# Tuning an antibody against ZapA

The starting design is an antibody Fv, with a heavy chain (HC) and a light chain (LC), set against a largely helical surface of the cell division protein ZapA from Synergistota.

Target: MDEAPEIRNLGEGKYSFLVGRQRYTLTTALDEERFVRIVSAIQELVSSFPPTLSQEERLFLALMSFSHELDDIKCRIDSVTETLNESGSDN

Starting design: VH: EVQLVESGGGLVQPGGSLRLSCVASGLTFSNDAMSWVRQAPGKGLEWVSAIRVSTGPTYYSDSVKGRFTISRDSSMNTLYLQMDSLRVEDTAVYFCARLQLITVEDSGRKIRVIQYWGQGTLVTVSS VL: QSVVTQPPSVSAAPGQKVTISCSGGSFILEFAHVSWYQQLPGTAPKLLIYDNSNRASGIPDRFSGSKSGTSATLDITGLQTGDEADYYCGTYRPLYGEWVFGGGTKLTVL

Folding the sequences together gives this model.
């Protein structure tokens, strides 16, 4: 009936939070707004996968999703950088 | 039944400010989020901002970050959008929207959808 | 790329079928989901389809959705003049806390 808060601030940069079926504790130097924003995104992504999957499978799918986003961003940055370097070539 | 009613739109000069309000009725206790979505005349939908009701994080599109502030008064079921440093390109109908977190039947997945929309309020930024 | 692309317009006669496409690179991930919204002239958008293929409450079964690879589609059969509207696909991106909409497709019923 009573549920623990999804993200609990324990003070001194320490947080307790639920992701999927497991509760985690982490100490961080991030400010609270940034930390809560990041963890909330992870919570929503993991809960968007089928709950019949194991905790480990859902975490792996989340990791793949974020990694794909990072790889896509890096590829776009590298493409823009390469174009700028080519346009700067001399005669 | 859920109803969302926006107000506060109007004509304003560039650099000016407006505050939009959205009064919600029929909200549940769930971890819903509220959002503003805008539509310039003759254009498509553009997401502007969101706030998570239970945990408090706010989110902004790059086009409004630093100029707009989303906030909520839970005692009055009211969502606000404070718009500062307004530009001509901010001219649009602004819709209040509820980002419902739903459990998809059969799969059990939890996803966000925009299930409820207000009728919109027009903001015109013109010199 | 986070861009979501739709054709700007489609048309068909009453009683016919129309298919509206929606594509984006972010759709390729295994459990990405797409929603569809109908906007009748002068009105607010209304949810039609969520999670690629699920109809929202009260939406008739002549509206159907699907997703494959980087593409999603909305099919409308038995077209009625009242279906003339703008149609938007969209997806939620938790990492950025944002919604991404396609540019919209205007359906004309001739």
């Amino acid at each position: 009936m009573d549920e623990a808060p999804e993200i609990r601030n324990l003070g001194e940069g320490k947080y307790s939070f639920l992701v999927g079926r497991q509760r985690y504790t982490l100490t961080t130097a991030l400010d609270e707004e940034r930390f809560v924003r990041i963890v909330s995104a992870i919570q929503e992504l993991v809960s968007s996968f089928p709950p019949t999957l194991s905790q480990e499978e859902r975490l792996f799918l989340a990791l793949m999703s974020f990694s794909h986003e990072l790889d896509d961003i890096k590829c776009r940055i590298d493409s823009v950088t390469e174009t700028l370097n080519e346009s700067g070539s001399d005669n | 039944e859920v109803q969302l009613v926006e107000s506060g739109g109007g004509l304003v000069q560039p650099g000016g400010s407006l505050r939009l309000s959205c009064v919600a009725s029929g909200l549940t206790f769930s971890n819903d989020a509220m959002s503003w979505v805008r539509q310039a005349p003759g254009k498509g939908l553009e997401w502007v901002s969101a706030i998570r009701v239970s945990t408090g994080p706010t989110y902004y599109s790059d086009s409004v970050k630093g100029r707009f502030t989303i906030s909520r008064d839970s005692s009055m079921n009211t969502l606000y959008l404070q718009m500062d440093s307004l530009r001509v390109e901010d001219t649009a109908v602004y819709f209040c929207a509820r980002l419902q977190l739903i459990t998809v039947e059969d799969s059990g997945r939890k996803i966000r959808v925009i299930q409820y929309w207000g009728q919109g309020t027009l903001v015109t930024v013109s010199s | 790329q986070s861009v979501v692309t739709q054709p700007p317009s489609v048309s068909a006669a009453p009683g016919q079928k129309v298919t509206i496409s929606c594509s984006g690179g972010s759709f390729i991930l295994e459990f990405a989901h797409v929603s569809w919204y109908q906007q009748l002239p002068g009105t607010a958008p209304k949810l039609l389809i969520y999670d690629n293929s699920n109809r929202a409450s009260g939406i008739p079964d002549r509206f159907s959705g699907s997703k494959s690879g980087t593409s999603a589609t909305l099919d409308i059969t038995g077209l009625q003049t009242g279906d003339e509207a703008d149609y938007y696909c969209g997806t939620y991106r938790p990492l950025y806390g944002e919604w991404v909409f396609g540019g919209g497709t205007k359906l004309t019923v001739l």

Numbering is sequential along each chain, and residues without an HC or LC label belong to the target. Every structure and binding outcome here is computed rather than measured.

HC CDR-H2 lies against Val36, Arg37 and Ser40, while CDR-H3 reaches from Ser47 to Pro50. Between them, Glu44 forms salt bridges with HC Arg52 and HC Arg112 and a hydrogen bond with LC Tyr92. The LC also covers Leu45, Phe49 and the helix from Leu61 to Glu69. Each step mutates the incumbent, the best design so far.

## Step 1

Problem: LC Leu95, in CDR-L3, packs against Phe66. What does LC L95I do?

Solution: Predicted affinity is higher, making this the incumbent. LC Ile95 keeps Phe66 and adds Leu45, Ser65 and Glu69, while LC Tyr96 also meets Glu69. Branching nearer the backbone probably fits this patch better.

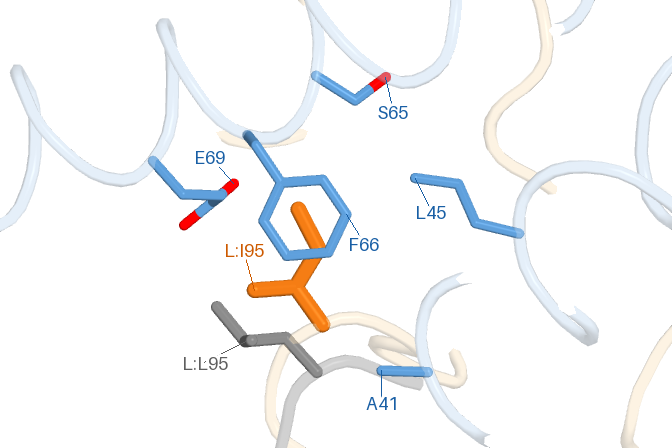
LC L95I beside Leu45, Ser65, Phe66 and Glu69, with the old side chain gray, the new orange and the target blue. Each close-up shows one of several predicted models, with close polar atoms joined by dashes; some don't hold up in repeat predictions, and the text doesn't count them.

## Step 2

Problem: In CDR-H3, HC Ile102 grazes Asp2 and HC Ser107 grazes Pro51, while LC Tyr92 hydrogen-bonds to Glu44. How does HC I102Q + HC S107M + LC Y92D fare?

Solution: It is expected to reduce affinity sharply, and the incumbent stays. No reliable binding pose emerges. An aspartate might repel Glu44, but the mutations cannot be judged separately.

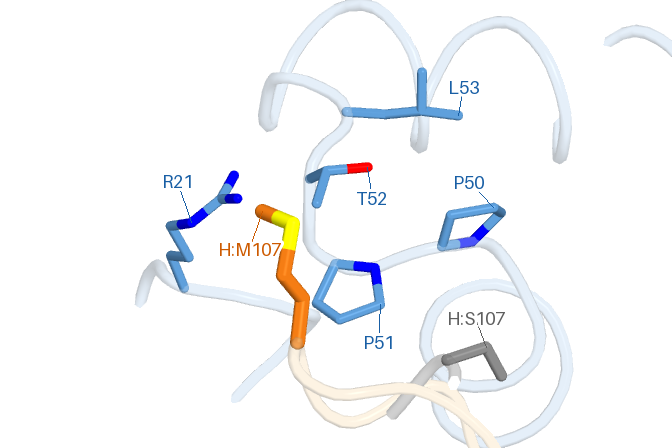
HC S107M, overlaid on the earlier pose, near Pro50, Pro51 and Thr52.

## Step 3

Problem: LC Pro94, in CDR-L3, rests on Glu44 and Leu45. What follows from LC P94A?

Solution: The mutation is expected to enhance affinity and is kept. Alanine touches the same residues, so contacts do not explain the gain. Removing the proline ring may let the loop settle more comfortably.

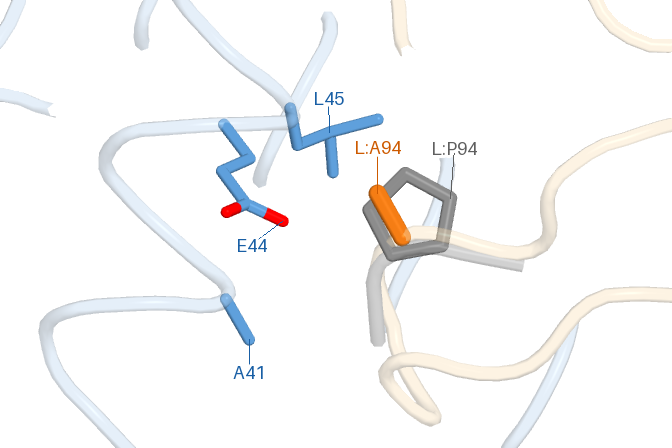
LC P94A beside Ala41, Glu44 and Leu45.

## Step 4

Problem: In CDR-H3, HC Arg112 packs against Glu44 and forms a salt bridge with it; HC Tyr116 has no lasting target contact. What about HC R112G + HC Y116S?

Solution: Predicted affinity is far lower, so both are discarded. Neither new residue holds the target, although HC Leu101 gains Glu44 and LC Ile28 gains His68. The lost salt bridge is a likely cause, though either mutation could also loosen the loop.

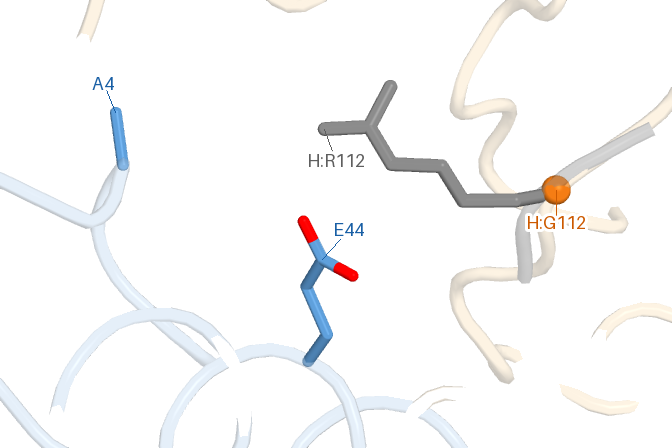
HC R112G with Ala4 and Glu44.

## Step 5

Problem: HC Ile111, in CDR-H3, brushes Ser48, and LC Phe31, in CDR-L1, lies against Phe49 and Leu61. How does HC I111L + LC F31L compare?

Solution: Predicted affinity is essentially unchanged, and the incumbent stands. HC Leu111 packs against Ser48, while LC Leu31 keeps Phe49 but loses Leu61. The changes may cancel, or both may matter little.

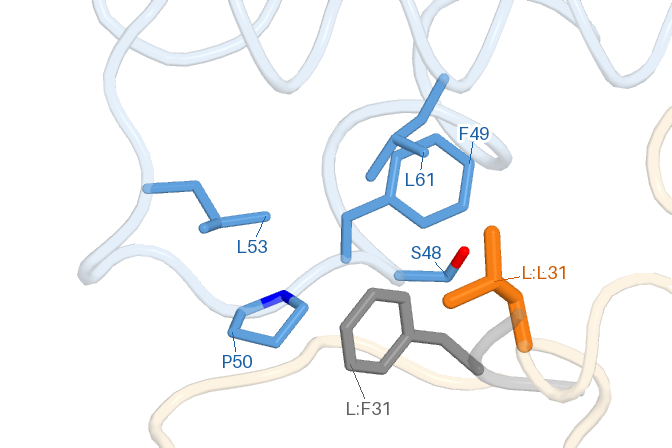
LC F31L near Phe49, Pro50 and Leu61.

## Step 6

Problem: HC Leu101, in CDR-H3, touches Ala4, while LC His33, in CDR-L1, makes no consistent target contact. What does HC L101Y + LC H33G bring?

Solution: The pair is expected to enhance affinity and joins the incumbent. HC Tyr101 spreads across Glu3, Ala4 and Pro5; LC Gly33 remains out of contact. The broad ring may help, but an indirect effect of the glycine is also possible.

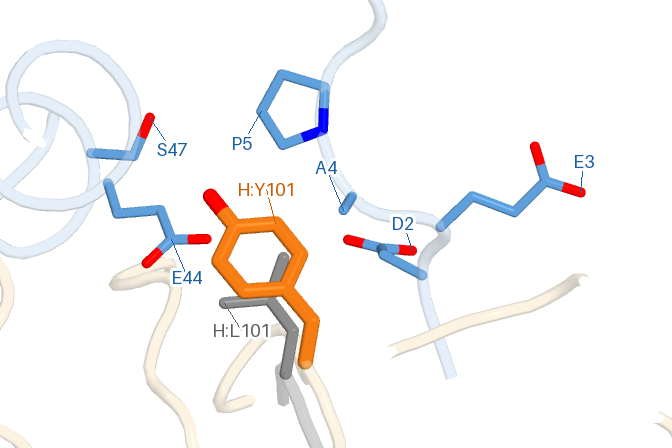
HC L101Y with Glu3, Ala4, Pro5 and Glu44.

## Step 7

Problem: HC Arg112 still packs and pairs with Glu44. What happens with HC R112N?

Solution: Predicted affinity drops, so arginine stays. Asparagine only skims Glu44, and HC Arg52 loses a hydrogen bond to Ser40. Together with step 4, this suggests that the position needs reach and positive charge.

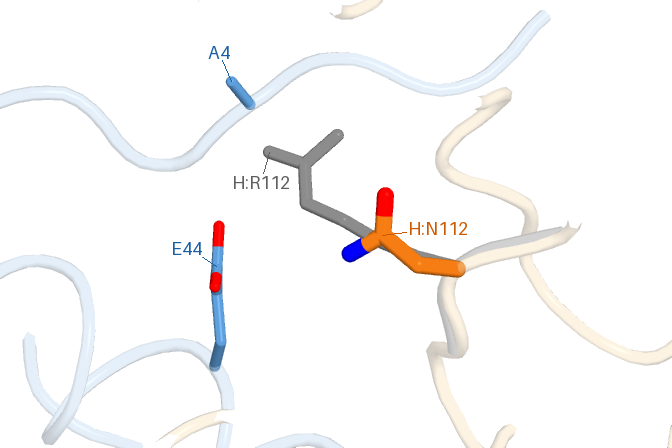
HC R112N with Ala4 and Glu44.

## Step 8

Problem: HC Pro57, in CDR-H2, sits on Val36, and HC Thr103, in CDR-H3, hydrogen-bonds to Asp2. Where does HC P57Y + HC T103N lead?

Solution: It is expected to reduce affinity and is dropped. HC Tyr57 trades Val36 for Glu33 and Arg37, hydrogen-bonding to the latter, while HC Asn103 releases Asp2. HC Arg52, HC Tyr59 and HC Arg112 also lose contacts, perhaps outweighing the new ones.

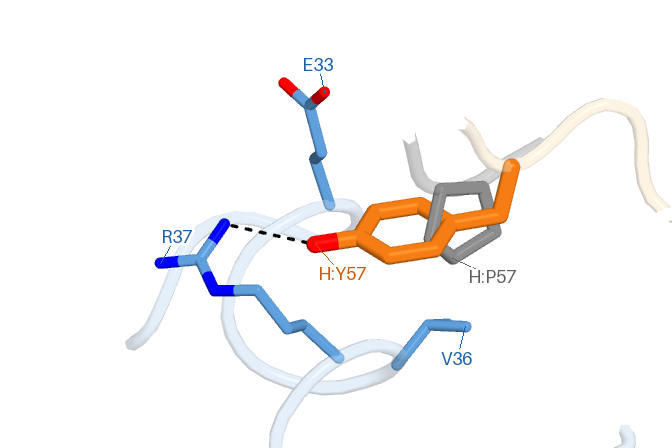
HC P57Y beside Glu33, Val36 and Arg37.

## Step 9

Problem: HC Tyr101 covers Glu3 to Pro5, and LC Ile95 contacts Leu45, Ser65, Phe66 and Glu69. What is the effect of HC Y101K + LC I95L?

Solution: Predicted affinity falls steeply, and the incumbent holds. HC Lys101 forms a salt bridge with Glu44, but that residue loses its LC Tyr92 hydrogen bond and HC Arg112 packing. LC Leu95 loses Leu45 and Ser65. The lysine may disrupt existing partners, though the reversal of step 1 probably contributes.

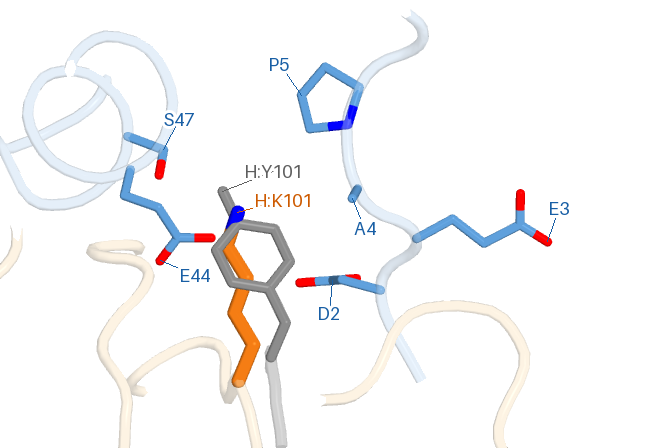
HC Y101K with Glu3, Ala4, Pro5 and Glu44.

## Step 10

Problem: HC Tyr101 and HC Thr103 both touch the target's N-terminus, the latter through Asp2. How does HC Y101F + HC T103R perform?

Solution: Predicted affinity holds roughly level, so neither is adopted. HC Phe101 merely brushes Glu44 and Ser47, and HC Arg103 finds no stable partner. The N-terminal contacts therefore seem dispensable.

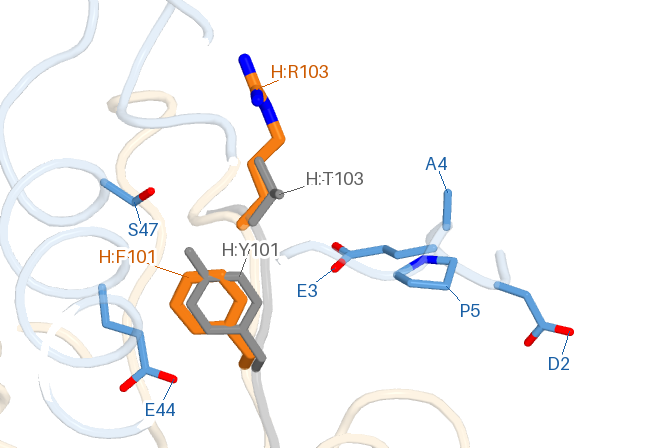
HC Y101F + HC T103R with Asp2 to Pro5, Glu44 and Ser47.

## Step 11

Problem: HC Asn31, in CDR-H1, lightly touches Glu3 and Ala4, while LC Ile95 occupies the patch around Phe66. What comes of HC N31S + LC I95L?

Solution: Predicted affinity is lower, leaving the incumbent in place. HC Ser31 grazes the N-terminus, LC Leu95 keeps isoleucine's partners, and HC Arg52 loses its bond to Ser40. Contacts explain little, but the result agrees with step 1's preference for isoleucine.

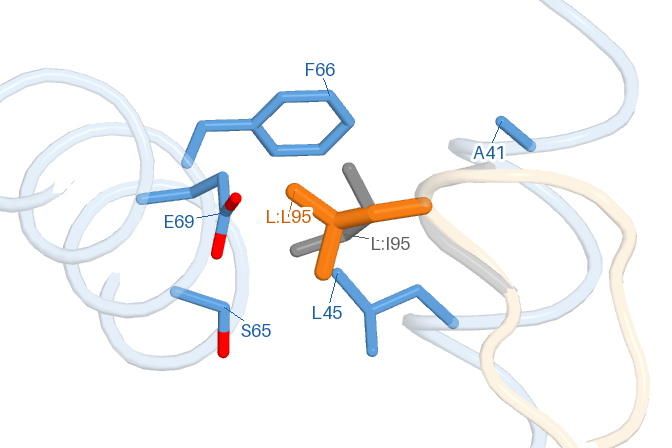
LC I95L beside Leu45, Ser65, Phe66 and Glu69.

## Step 12

Problem: HC Lys110, in CDR-H3, forms a salt bridge with Asp2 and holds Ser47 by packing and a backbone hydrogen bond. LC Phe31 touches Phe49 and Leu61. What does HC K110S + LC F31H do?

Solution: Predicted affinity barely moves, and the incumbent remains. HC Ser110 loses Asp2 but keeps Ser47, plausibly because a backbone bond needs no particular side chain. The HC Thr103 backbone picks up Asp2, and LC His31 retains only Phe49.

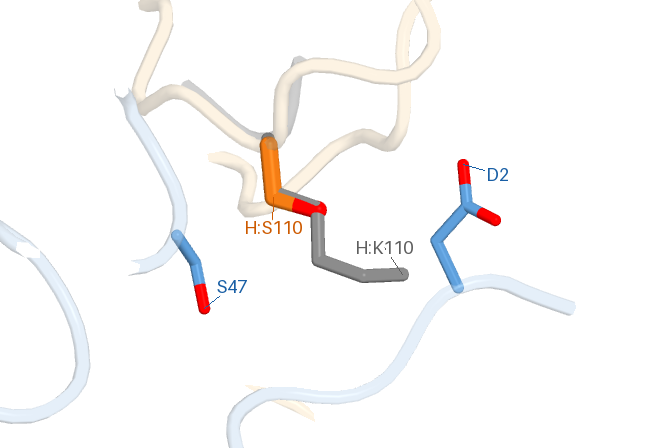
HC K110S with Asp2 and Ser47.

## Step 13

Problem: LC Tyr92, in CDR-L3, packs against Glu44 and hydrogen-bonds to it. What is the result of LC Y92L?

Solution: This mutation is expected to reduce affinity greatly, so tyrosine stays. Leucine has no hydroxyl to offer and hardly reaches Glu44. Neighboring LC Ala94, LC Ile95 and LC Tyr96 lose contacts too, suggesting that the tyrosine positions the whole loop.

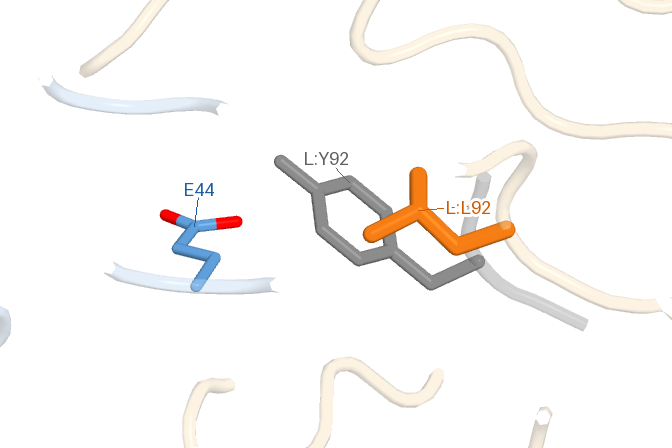
LC Y92L beside Glu44.

## Step 14

Problem: HC Met34, in CDR-H1, stays clear of the target, HC Pro57 rests on Val36, and HC Gly108, in CDR-H3, skims Pro51. How does HC M34L + HC P57L + HC G108A fare?

Solution: Predicted affinity is higher, and all three enter the incumbent. HC Leu57 covers Val36 and Arg37, HC Thr55 meets Val36, and the HC Thr58 backbone bonds to Arg37. HC Leu34 stays out of contact, HC Ala108 brushes Ser47, and HC Tyr101 shifts to Glu44. Closer CDR-H2 packing is a plausible reason, though no mutation is isolated.

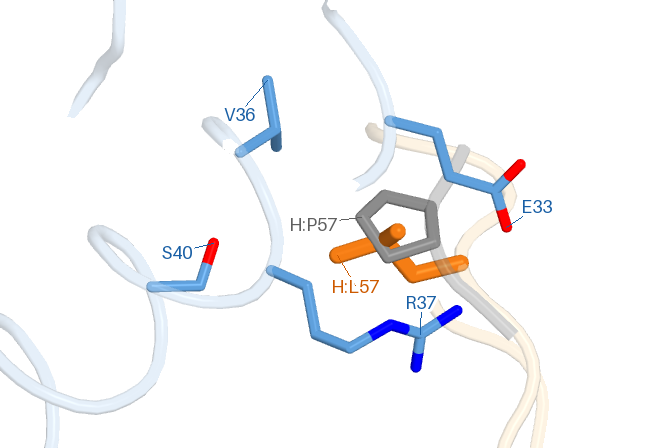
HC P57L beside Glu33, Val36, Arg37 and Ser40.

## Step 15

Problem: HC Arg52 pairs with Glu44, which HC Tyr101 also touches. LC Leu29, in CDR-L1, contacts Ser65 and His68, its backbone bonding to Ser65. What about HC R52Q + HC Y101W + LC L29I?

Solution: The combination is expected to reduce affinity and is set aside. HC Gln52 trades the salt bridge for a hydrogen bond to Ser40, and HC Trp101 touches Glu44 and Ser47. LC Ile29 gains Met64 but loses His68 and the backbone bond. Either lost polar interaction could be responsible.

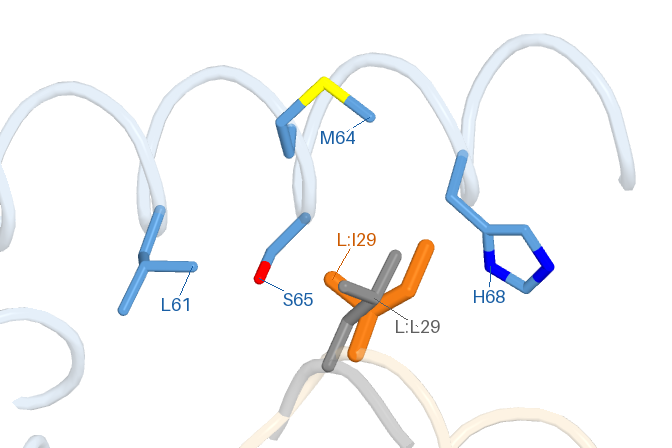
LC L29I near Met64, Ser65 and His68.

## Step 16

Problem: HC Arg109, in CDR-H3, lies against Ser48 and hydrogen-bonds to its backbone. What follows from HC R109T?

Solution: Predicted affinity declines, so arginine is retained. Threonine instead touches Pro51 and bonds to Arg58, while the HC Thr58 and LC Leu29 backbones lose their bonds to the target. Arginine's hold on Ser48 may steady the wider interface.

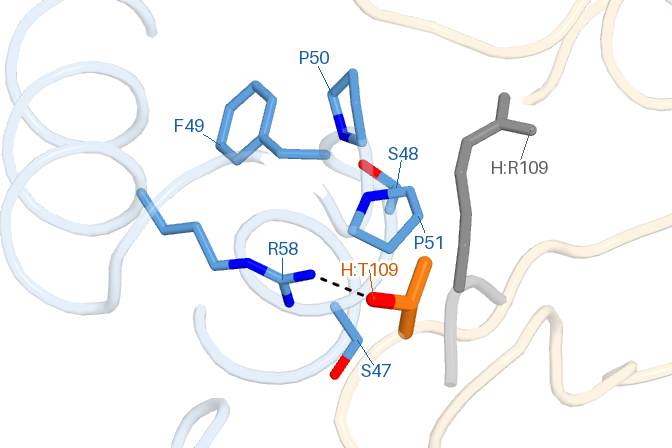
HC R109T with Ser48, Pro51 and Arg58.

## Step 17

Problem: HC Arg109 holds Ser48, while LC Glu30, in CDR-L1, sits near the like-charged Glu69. How does HC R109K + LC E30I compare?

Solution: Predicted affinity is lower, and the incumbent stays. HC Lys109 touches Ser48 without the hydrogen bond. LC Ile30 removes the repulsion but contacts nothing steadily, and LC Leu29 loses Ser65 and His68 as LC Phe27 moves in. Charge alone may not replace arginine, though the CDR-L1 rearrangement could also be costly.

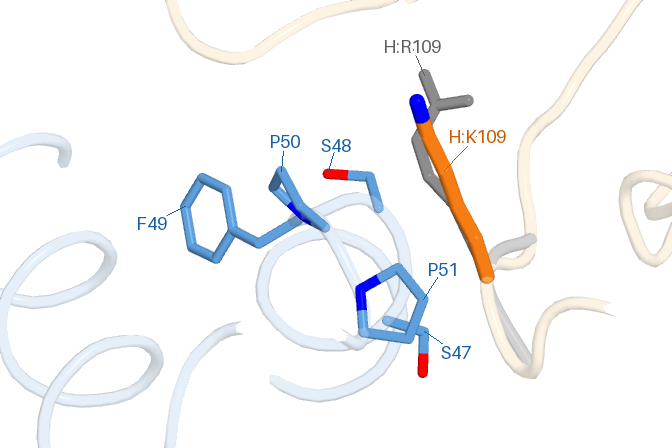
HC R109K near Ser47, Ser48, Phe49 and Pro50.

## What the target wants

The best design comes from step 14 and carries HC M34L + HC P57L + HC L101Y + HC G108A and LC H33G + LC P94A + LC L95I. Its modeled interface is confident, and its predicted affinity is far higher than at the start.

Final design: VH: EVQLVESGGGLVQPGGSLRLSCVASGLTFSNDALSWVRQAPGKGLEWVSAIRVSTGLTYYSDSVKGRFTISRDSSMNTLYLQMDSLRVEDTAVYFCARLQYITVEDSARKIRVIQYWGQGTLVTVSS VL: QSVVTQPPSVSAAPGQKVTISCSGGSFILEFAGVSWYQQLPGTAPKLLIYDNSNRASGIPDRFSGSKSGTSATLDITGLQTGDEADYYCGTYRAIYGEWVFGGGTKLTVL

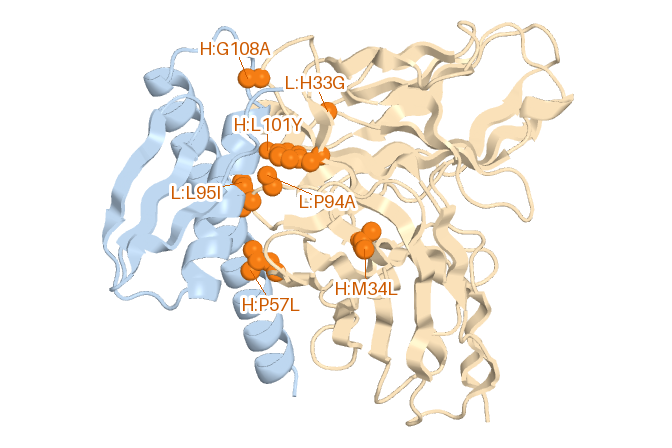
The final complex, with the target pale blue, the binder pale orange and the mutated side chains as orange spheres.

The predictions favor surrounding Glu44 with a tyrosine at LC 92 and arginines at HC 112 and, less certainly, HC 52. They also favor arginine at HC 109, reaching the Ser48 backbone, isoleucine at LC 95 against Phe66, and alanine over proline at LC 94. Leucine at HC 57 over Val36 and Arg37 and an aromatic ring at HC 101 look suitable, although both were tested only in combinations.

LC 31, the HC 110 side chain and contacts with the target's N-terminus appear more forgiving. The predictions argue against shortening the key arginines, replacing LC Tyr92, or buying a new salt bridge or hydrogen bond at the expense of the existing network around Glu44.